A tryptophan sits on a β-strand of the ribosomal silencing factor RsfS from Eubacterium, with hydrophobic and acidic residues for neighbours. This protein is our target, and the binder is a 113-residue nanobody. Every structure and binding change here comes from computation, and none has been observed in an experiment.

The target sequence: MDLISKIEMISNALEDRKGYDIKKLDVRNVSPMCDAFVIVSGSNKNQLQALCDAVEEVCSDNGIKLKEREGRAESGWILLDYSDIIVHIFSSEMREFYNLDHTWKDASIIA

The starting nanobody: QVQLVESGGGLVQPGRSLRLSCAASGYLSNIHVAAWYRQAPGKQRELVASIFLDINRGYADSVKGRFTISRDNGKNTVYLQMNSLKPEDTAVYYCNVKTDEYWGQGTQVTVSS

Residues are numbered sequentially along each chain, not by an antibody scheme. Each candidate is made from the best design so far, the working design, and compared with it. At first that is the starting nanobody, which has no reliable predicted placement on RsfS.

The first candidate, carrying N56T, G58P and T99N, is predicted to be a better binder than the start. A defined complex now appears. In CDR2, Pro58 rests against the target's Phe97 and Tyr98, a common pairing of proline with aromatic rings, while Thr56 makes no lasting contact. In CDR3, Asn99 lies against the target's Glu70 and Gly71 and hydrogen-bonds to the backbone of Trp77. No single mutation can take the credit, and all three are kept.

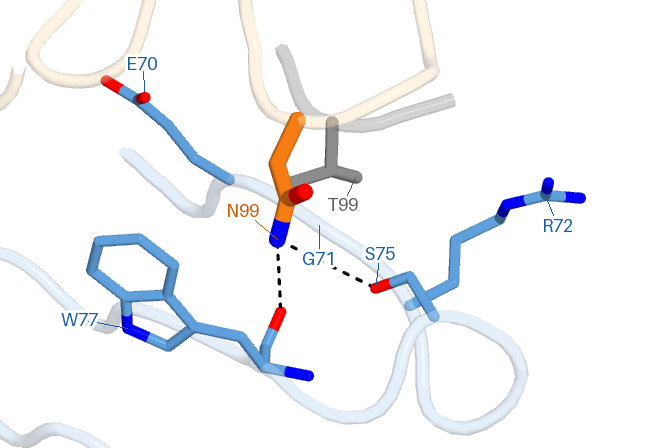
T99N near the target's Glu70, Gly71 and Trp77, with the old side chain in gray, the new one in orange and target residues in blue. Each close-up shows one of several predicted models, with close polar atoms joined by dashes; a bond that most other predictions lack is treated as absent in the text.

With F52M, the nanobody is expected to bind less avidly. Its Phe52, in CDR2, nestles among the target's Phe37, Trp77, Leu79, His88, Leu100 and Trp104. With methionine there, the complex can no longer be placed with confidence. A flat, rigid ring probably suits this largely aromatic pocket better than a flexible chain, and Phe52 stays.

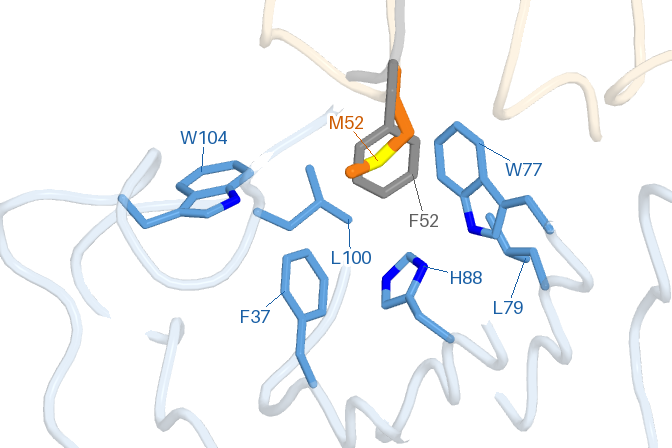
F52M among the target's Phe37, Trp77, Leu79, His88, Leu100 and Trp104.

L53Y leaves the modelled interaction about as strong as before. Leu53 in CDR2 touches the target's Met33, Phe37 and Trp104. Tyrosine keeps Met33 and trades the others for Pro32, while the binder's Phe52 also reaches Met33. The gains and losses seem to cancel, and the mutation is not kept.

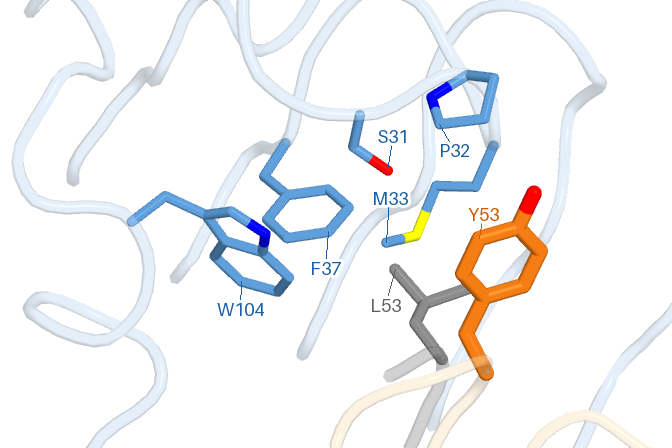
L53Y beside the target's Pro32, Met33, Phe37 and Trp104.

The H32Y variant is computed to be a better binder than the working design. His32 in CDR1 already contacts the target's Glu70, Leu79 and Asp81. Tyrosine gives up a side-chain hydrogen bond to Glu70, but keeps the backbone one and the bond to Asp81, and extends to the target's Met33 and Ile86. Elsewhere, the binder's Ser50 gains a hydrogen bond to the target's Tyr98, although CDR2 loses some packing. The larger ring's reach may explain the gain, and Tyr32 is carried forward.

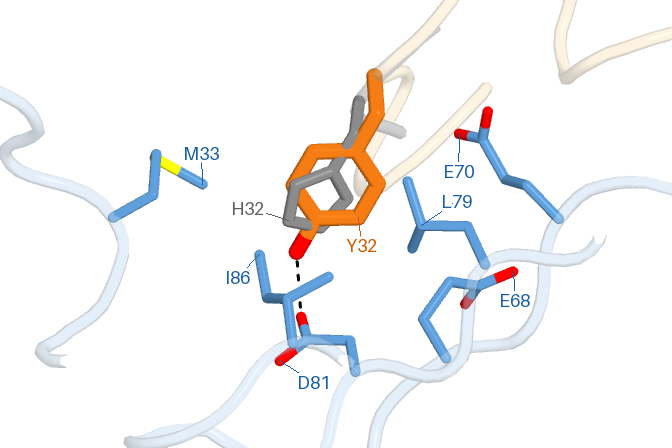
H32Y with the target's Met33, Glu70, Leu79, Asp81 and Ile86.

With D54E, the prediction is for a looser hold on the target. Neither acid makes steady contact from this CDR2 position, so the effect looks indirect. New polar contacts form elsewhere, including a salt bridge from the binder's Lys98 to the target's Glu70, but the binder's Ser50 and Tyr32 let go of the target's Tyr98 and Met33, respectively. Asp54 stays.

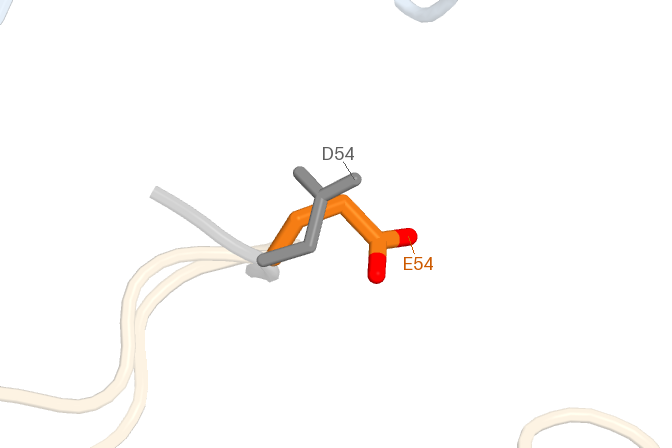
D54E, with no target residue close enough to be drawn.

Together, N30R, K98E and E101Q severely undermine the predicted interaction. Asn30 in CDR1 and Glu101 in CDR3 only graze the target, whereas Lys98 in CDR3 forms a salt bridge with the target's Glu68 and lies against Glu70. The mutant has no dependable binding position. Putting an acid next to two acids is the likeliest cause, though it is not tested alone. All three mutations are dropped.

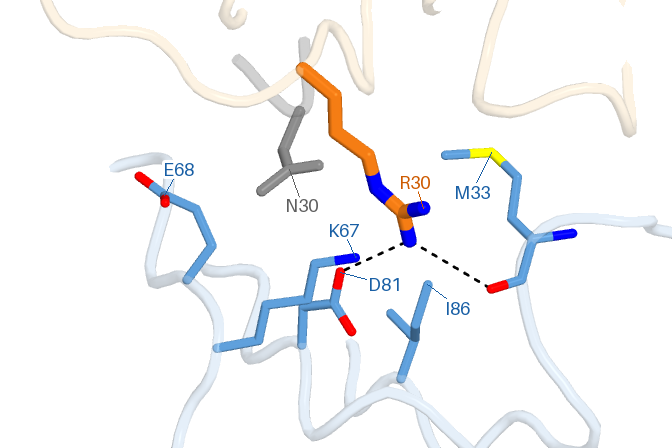
N30R near the target's Met33, Lys67, Glu68 and Asp81.

The S29R variant is modelled as a worse binder than the working design. Ser29 in CDR1 brushes the target's Glu68, but arginine finds no steady partner despite its complementary charge. The binder's Tyr32 also slips off the target's Ile86. These small changes only partly explain the result, and serine remains.

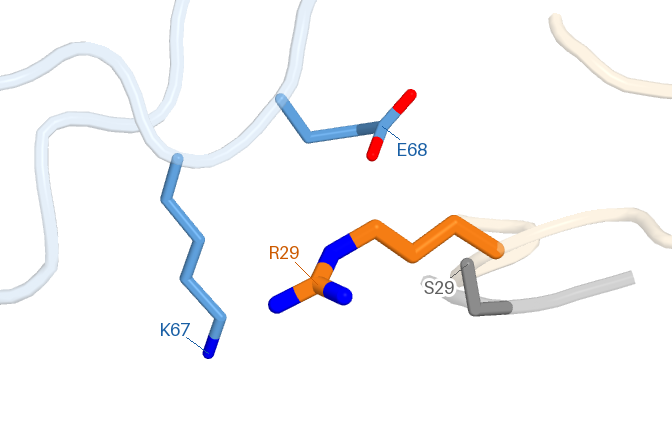
S29R alongside the target's Lys67 and Glu68.

With L28I, N30K and A34S, all in CDR1, the nanobody is predicted to bind more avidly. Positions 28 and 34 make no stable contact before or after. Where Asn30 only skimmed the surface, Lys30 lies against the target's Met33, plausibly using the hydrocarbon part of its chain. The binder's framework Leu47 also meets the target's Met94, and its Lys98 gains a salt bridge to the target's Glu70, though its Tyr32 loses touch with the target's Ile86. The three mutations join the working design as a group.

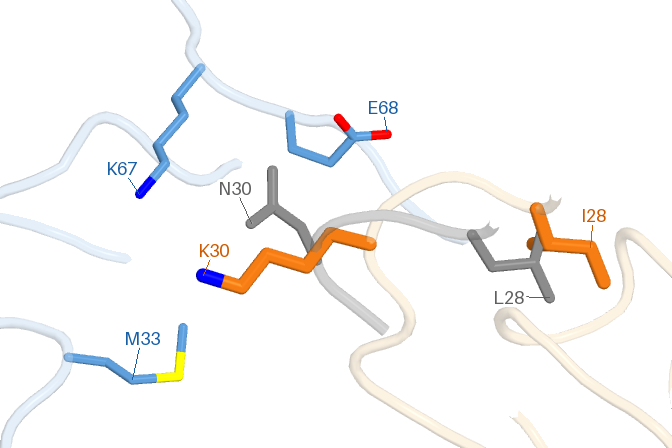
N30K and L28I with the target's Met33, Lys67 and Glu68.

Due to K30R, Y32K and F52Y, the computed interaction is greatly weakened. The binder's Arg30 forms a salt bridge with the target's Asp81 but comes close to the like-charged Lys67. Its Lys32 pairs with the target's Glu70, without tyrosine's hydrogen bonds, and its Tyr52 lacks the old contacts with the target's Trp77 and Leu100. The whole nanobody shifts, giving up contacts with the target's Met94 and Tyr98. New salt bridges apparently cannot pay for all that, and the candidate is set aside.

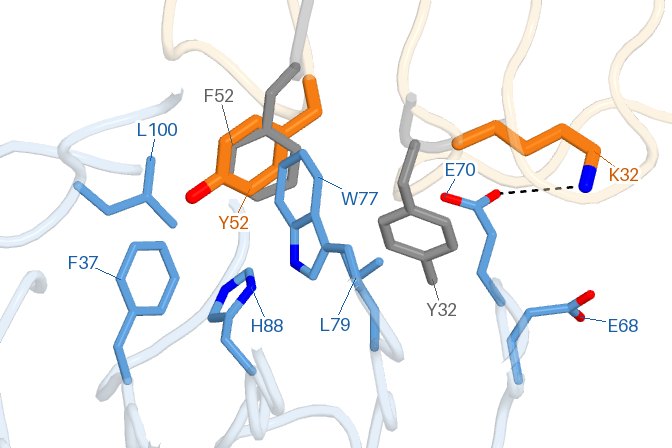
F52Y and Y32K among the target's Phe37, Glu70, Trp77, Leu79 and His88.

The variant with F52Y, T56I and N99R is predicted to be a poorer binder than the working design. The binder's Tyr52 hydrogen-bonds to the target's His88 but leaves Phe37, and its Ile56 settles against the target's Leu100 and Trp104, where threonine made only faint contact. In CDR3, Arg99 bonds to the backbone of the target's Ser75 but lacks asparagine's bond to Trp77. The salt bridge from the binder's Lys98 to the target's Glu70 goes too. The blame cannot be apportioned, and none of the mutations is kept.

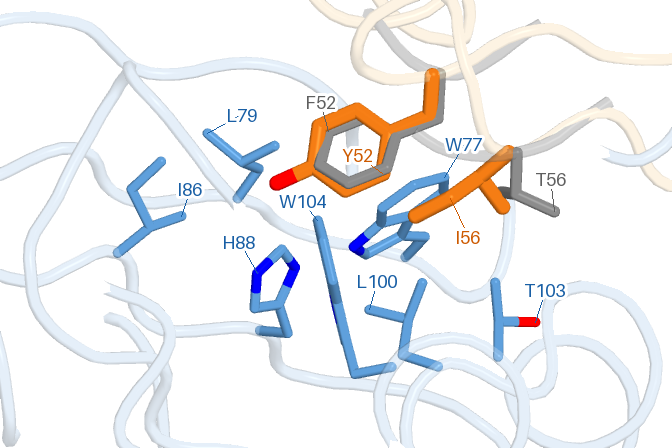
F52Y and T56I near the target's Trp77, His88, Leu100 and Trp104.

With Y32H, I55G and N99T, the nanobody is expected to bind far less avidly. Two of these restore starting residues, and the third strips away the CDR2 side chain that leans on the target's Trp104. No convincing complex remains. Histidine has already fared worse than tyrosine at position 32, so it probably contributes, and glycine may loosen its loop. The working design stands.

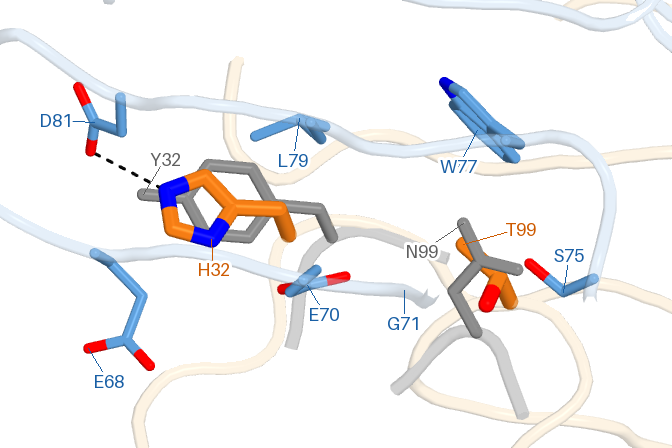
Y32H and N99T with the target's Glu70, Gly71, Trp77, Leu79 and Asp81.

N99K undermines the modelled interaction. The binder's Asn99 hydrogen-bonds to the target's Ser75 and the backbone of Trp77. Lysine touches Trp77 and makes backbone bonds to the target's Glu70 and Gly71, but loses both original bonds, and the binder's Ser50 loses its bond to the target's Tyr98. A short amide seems to fit here better than a long, charged chain, so Asn99 stays.

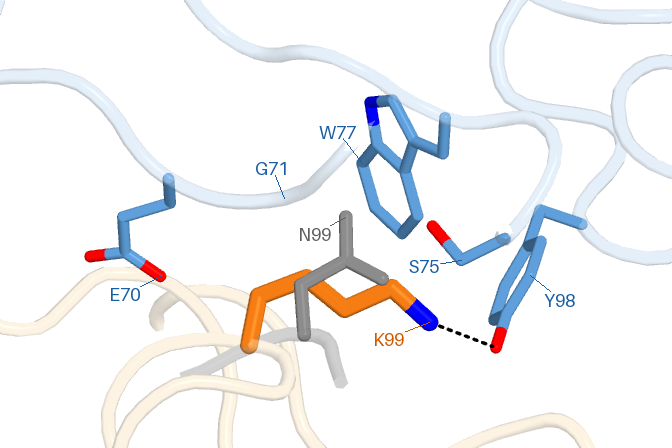
N99K beside the target's Glu70, Gly71, Ser75 and Trp77.

F52M, tried again on the present working design, gives a worse predicted binder. This time the complex holds together, and the binder's Met52 reaches the target's Phe37, Trp77, His88 and Leu100, but misses Leu79. Being hydrophobic is apparently not enough to replace the ring, and phenylalanine is retained.

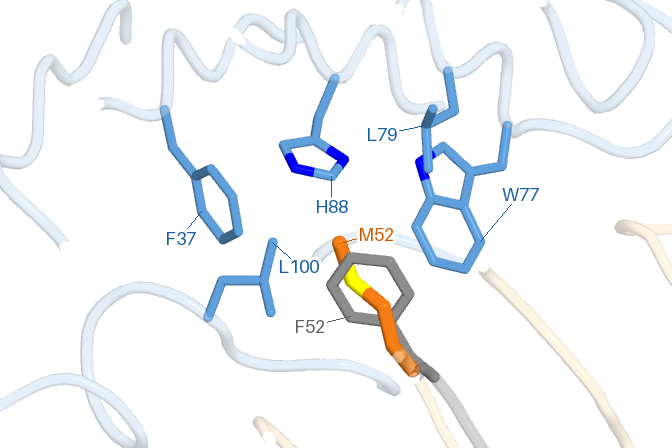
F52M with the target's Phe37, Trp77, Leu79, His88 and Leu100.

With Y32K, the nanobody is computed to bind much as before. Its Lys32 preserves the backbone hydrogen bond to the target's Glu70, still lies against Leu79, and swaps the hydrogen bond to Asp81 for a salt bridge. Meanwhile, the binder's Lys98 loses its salt bridge to the target's Glu70. Lysine seems able to do most of tyrosine's job, but brings no gain, so Tyr32 remains.

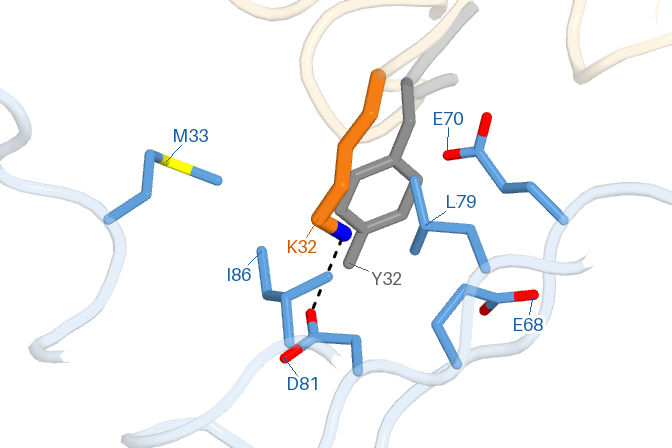
Y32K near the target's Glu68, Glu70, Leu79 and Asp81.

Due to F52V, the predicted interaction is badly undermined. The binder's Val52 touches the target's Trp77, Tyr98 and Leu100, but no longer Phe37, Leu79 or His88. The neighbouring Leu53 picks up the target's Phe37, yet contacts with Met33 and Met94 and a hydrogen bond to Tyr98 fall away. Valine is probably too short to fill the pocket, and it is discarded.

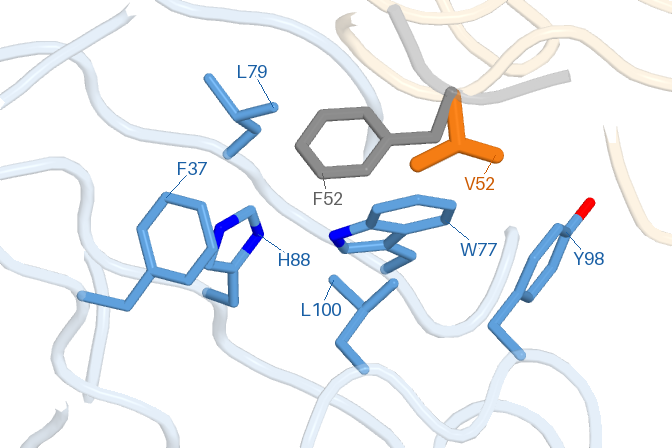
F52V among the target's Phe37, Trp77, Leu79, His88, Tyr98 and Leu100.

The D100S variant is predicted to be a far better binder than the working design. Asp100 in CDR3 rests on the target's Ser75, while serine merely grazes Arg72, but the loop's other contacts change. The binder's Lys98 gains a backbone-to-backbone hydrogen bond with the target's Gly71. Its Asn99 leaves the target's Glu70, Gly71 and Trp77 to lie against Ser75 and bond through its own backbone to Arg72. Removing a negative charge near an acidic surface may help, as may a better-seated loop. The mutation is kept.

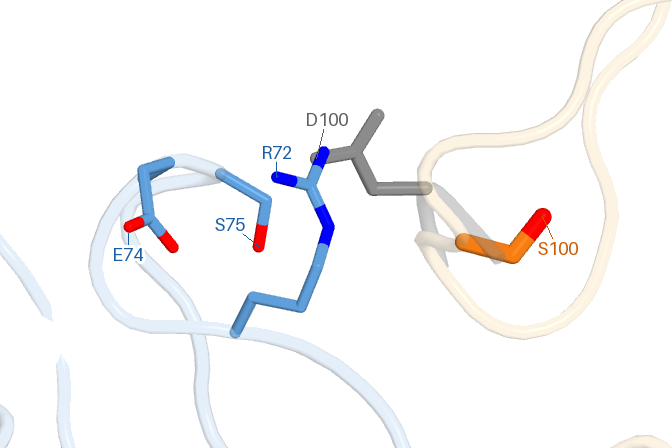
D100S beside the target's Arg72, Glu74 and Ser75.

That candidate is the best overall, with far better predicted binding than the start and a confidently modelled interface. It carries L28I, N30K, H32Y, A34S, N56T, G58P, T99N and D100S.

The final sequence: QVQLVESGGGLVQPGRSLRLSCAASGYISKIYVSAWYRQAPGKQRELVASIFLDITRPYADSVKGRFTISRDNGKNTVYLQMNSLKPEDTAVYYCNVKNSEYWGQGTQVTVSS

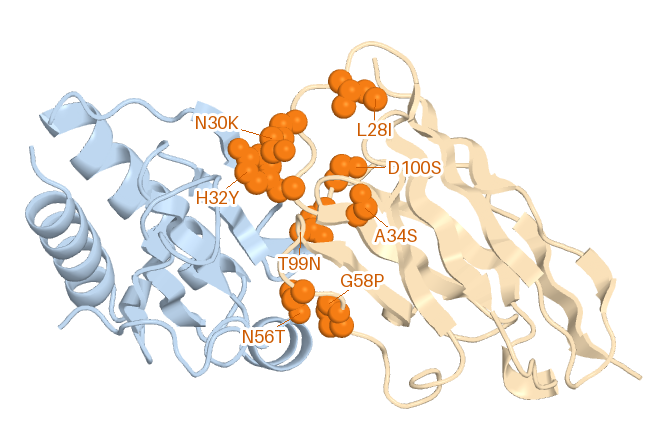
The final complex, with the target in pale blue, the binder in pale orange and the side chains that differ from the start as orange spheres.

So what does RsfS want from a binder? The predictions favor, above all, phenylalanine at binder position 52, in the pocket formed by the target's Phe37, Trp77, Leu79, His88 and Leu100. Around it, the binder's Leu47, Ile55 and Pro58 supply nonpolar packing, and its Ser50 offers a hydrogen bond to the target's Tyr98. Position 32 does best with a side chain that both covers the target's Leu79 and engages Asp81, with tyrosine and lysine about equal and histidine behind tyrosine. Nearby, the binder's Lys30 rests on the target's Met33. In CDR3, the favored set is lysine at 98, facing the target's Glu68 and Glu70, asparagine at 99 and a small, neutral serine at 100.

The predictions argue against methionine or valine at 52, lysine at 99 and aspartate at 100. Tyrosine at 52, glutamate at 98 and arginine at 99 are suspect too, though they appear only alongside other mutations. Even positions with little or no contact call for care, since longer side chains at 29 and 54 both weaken the computed binding.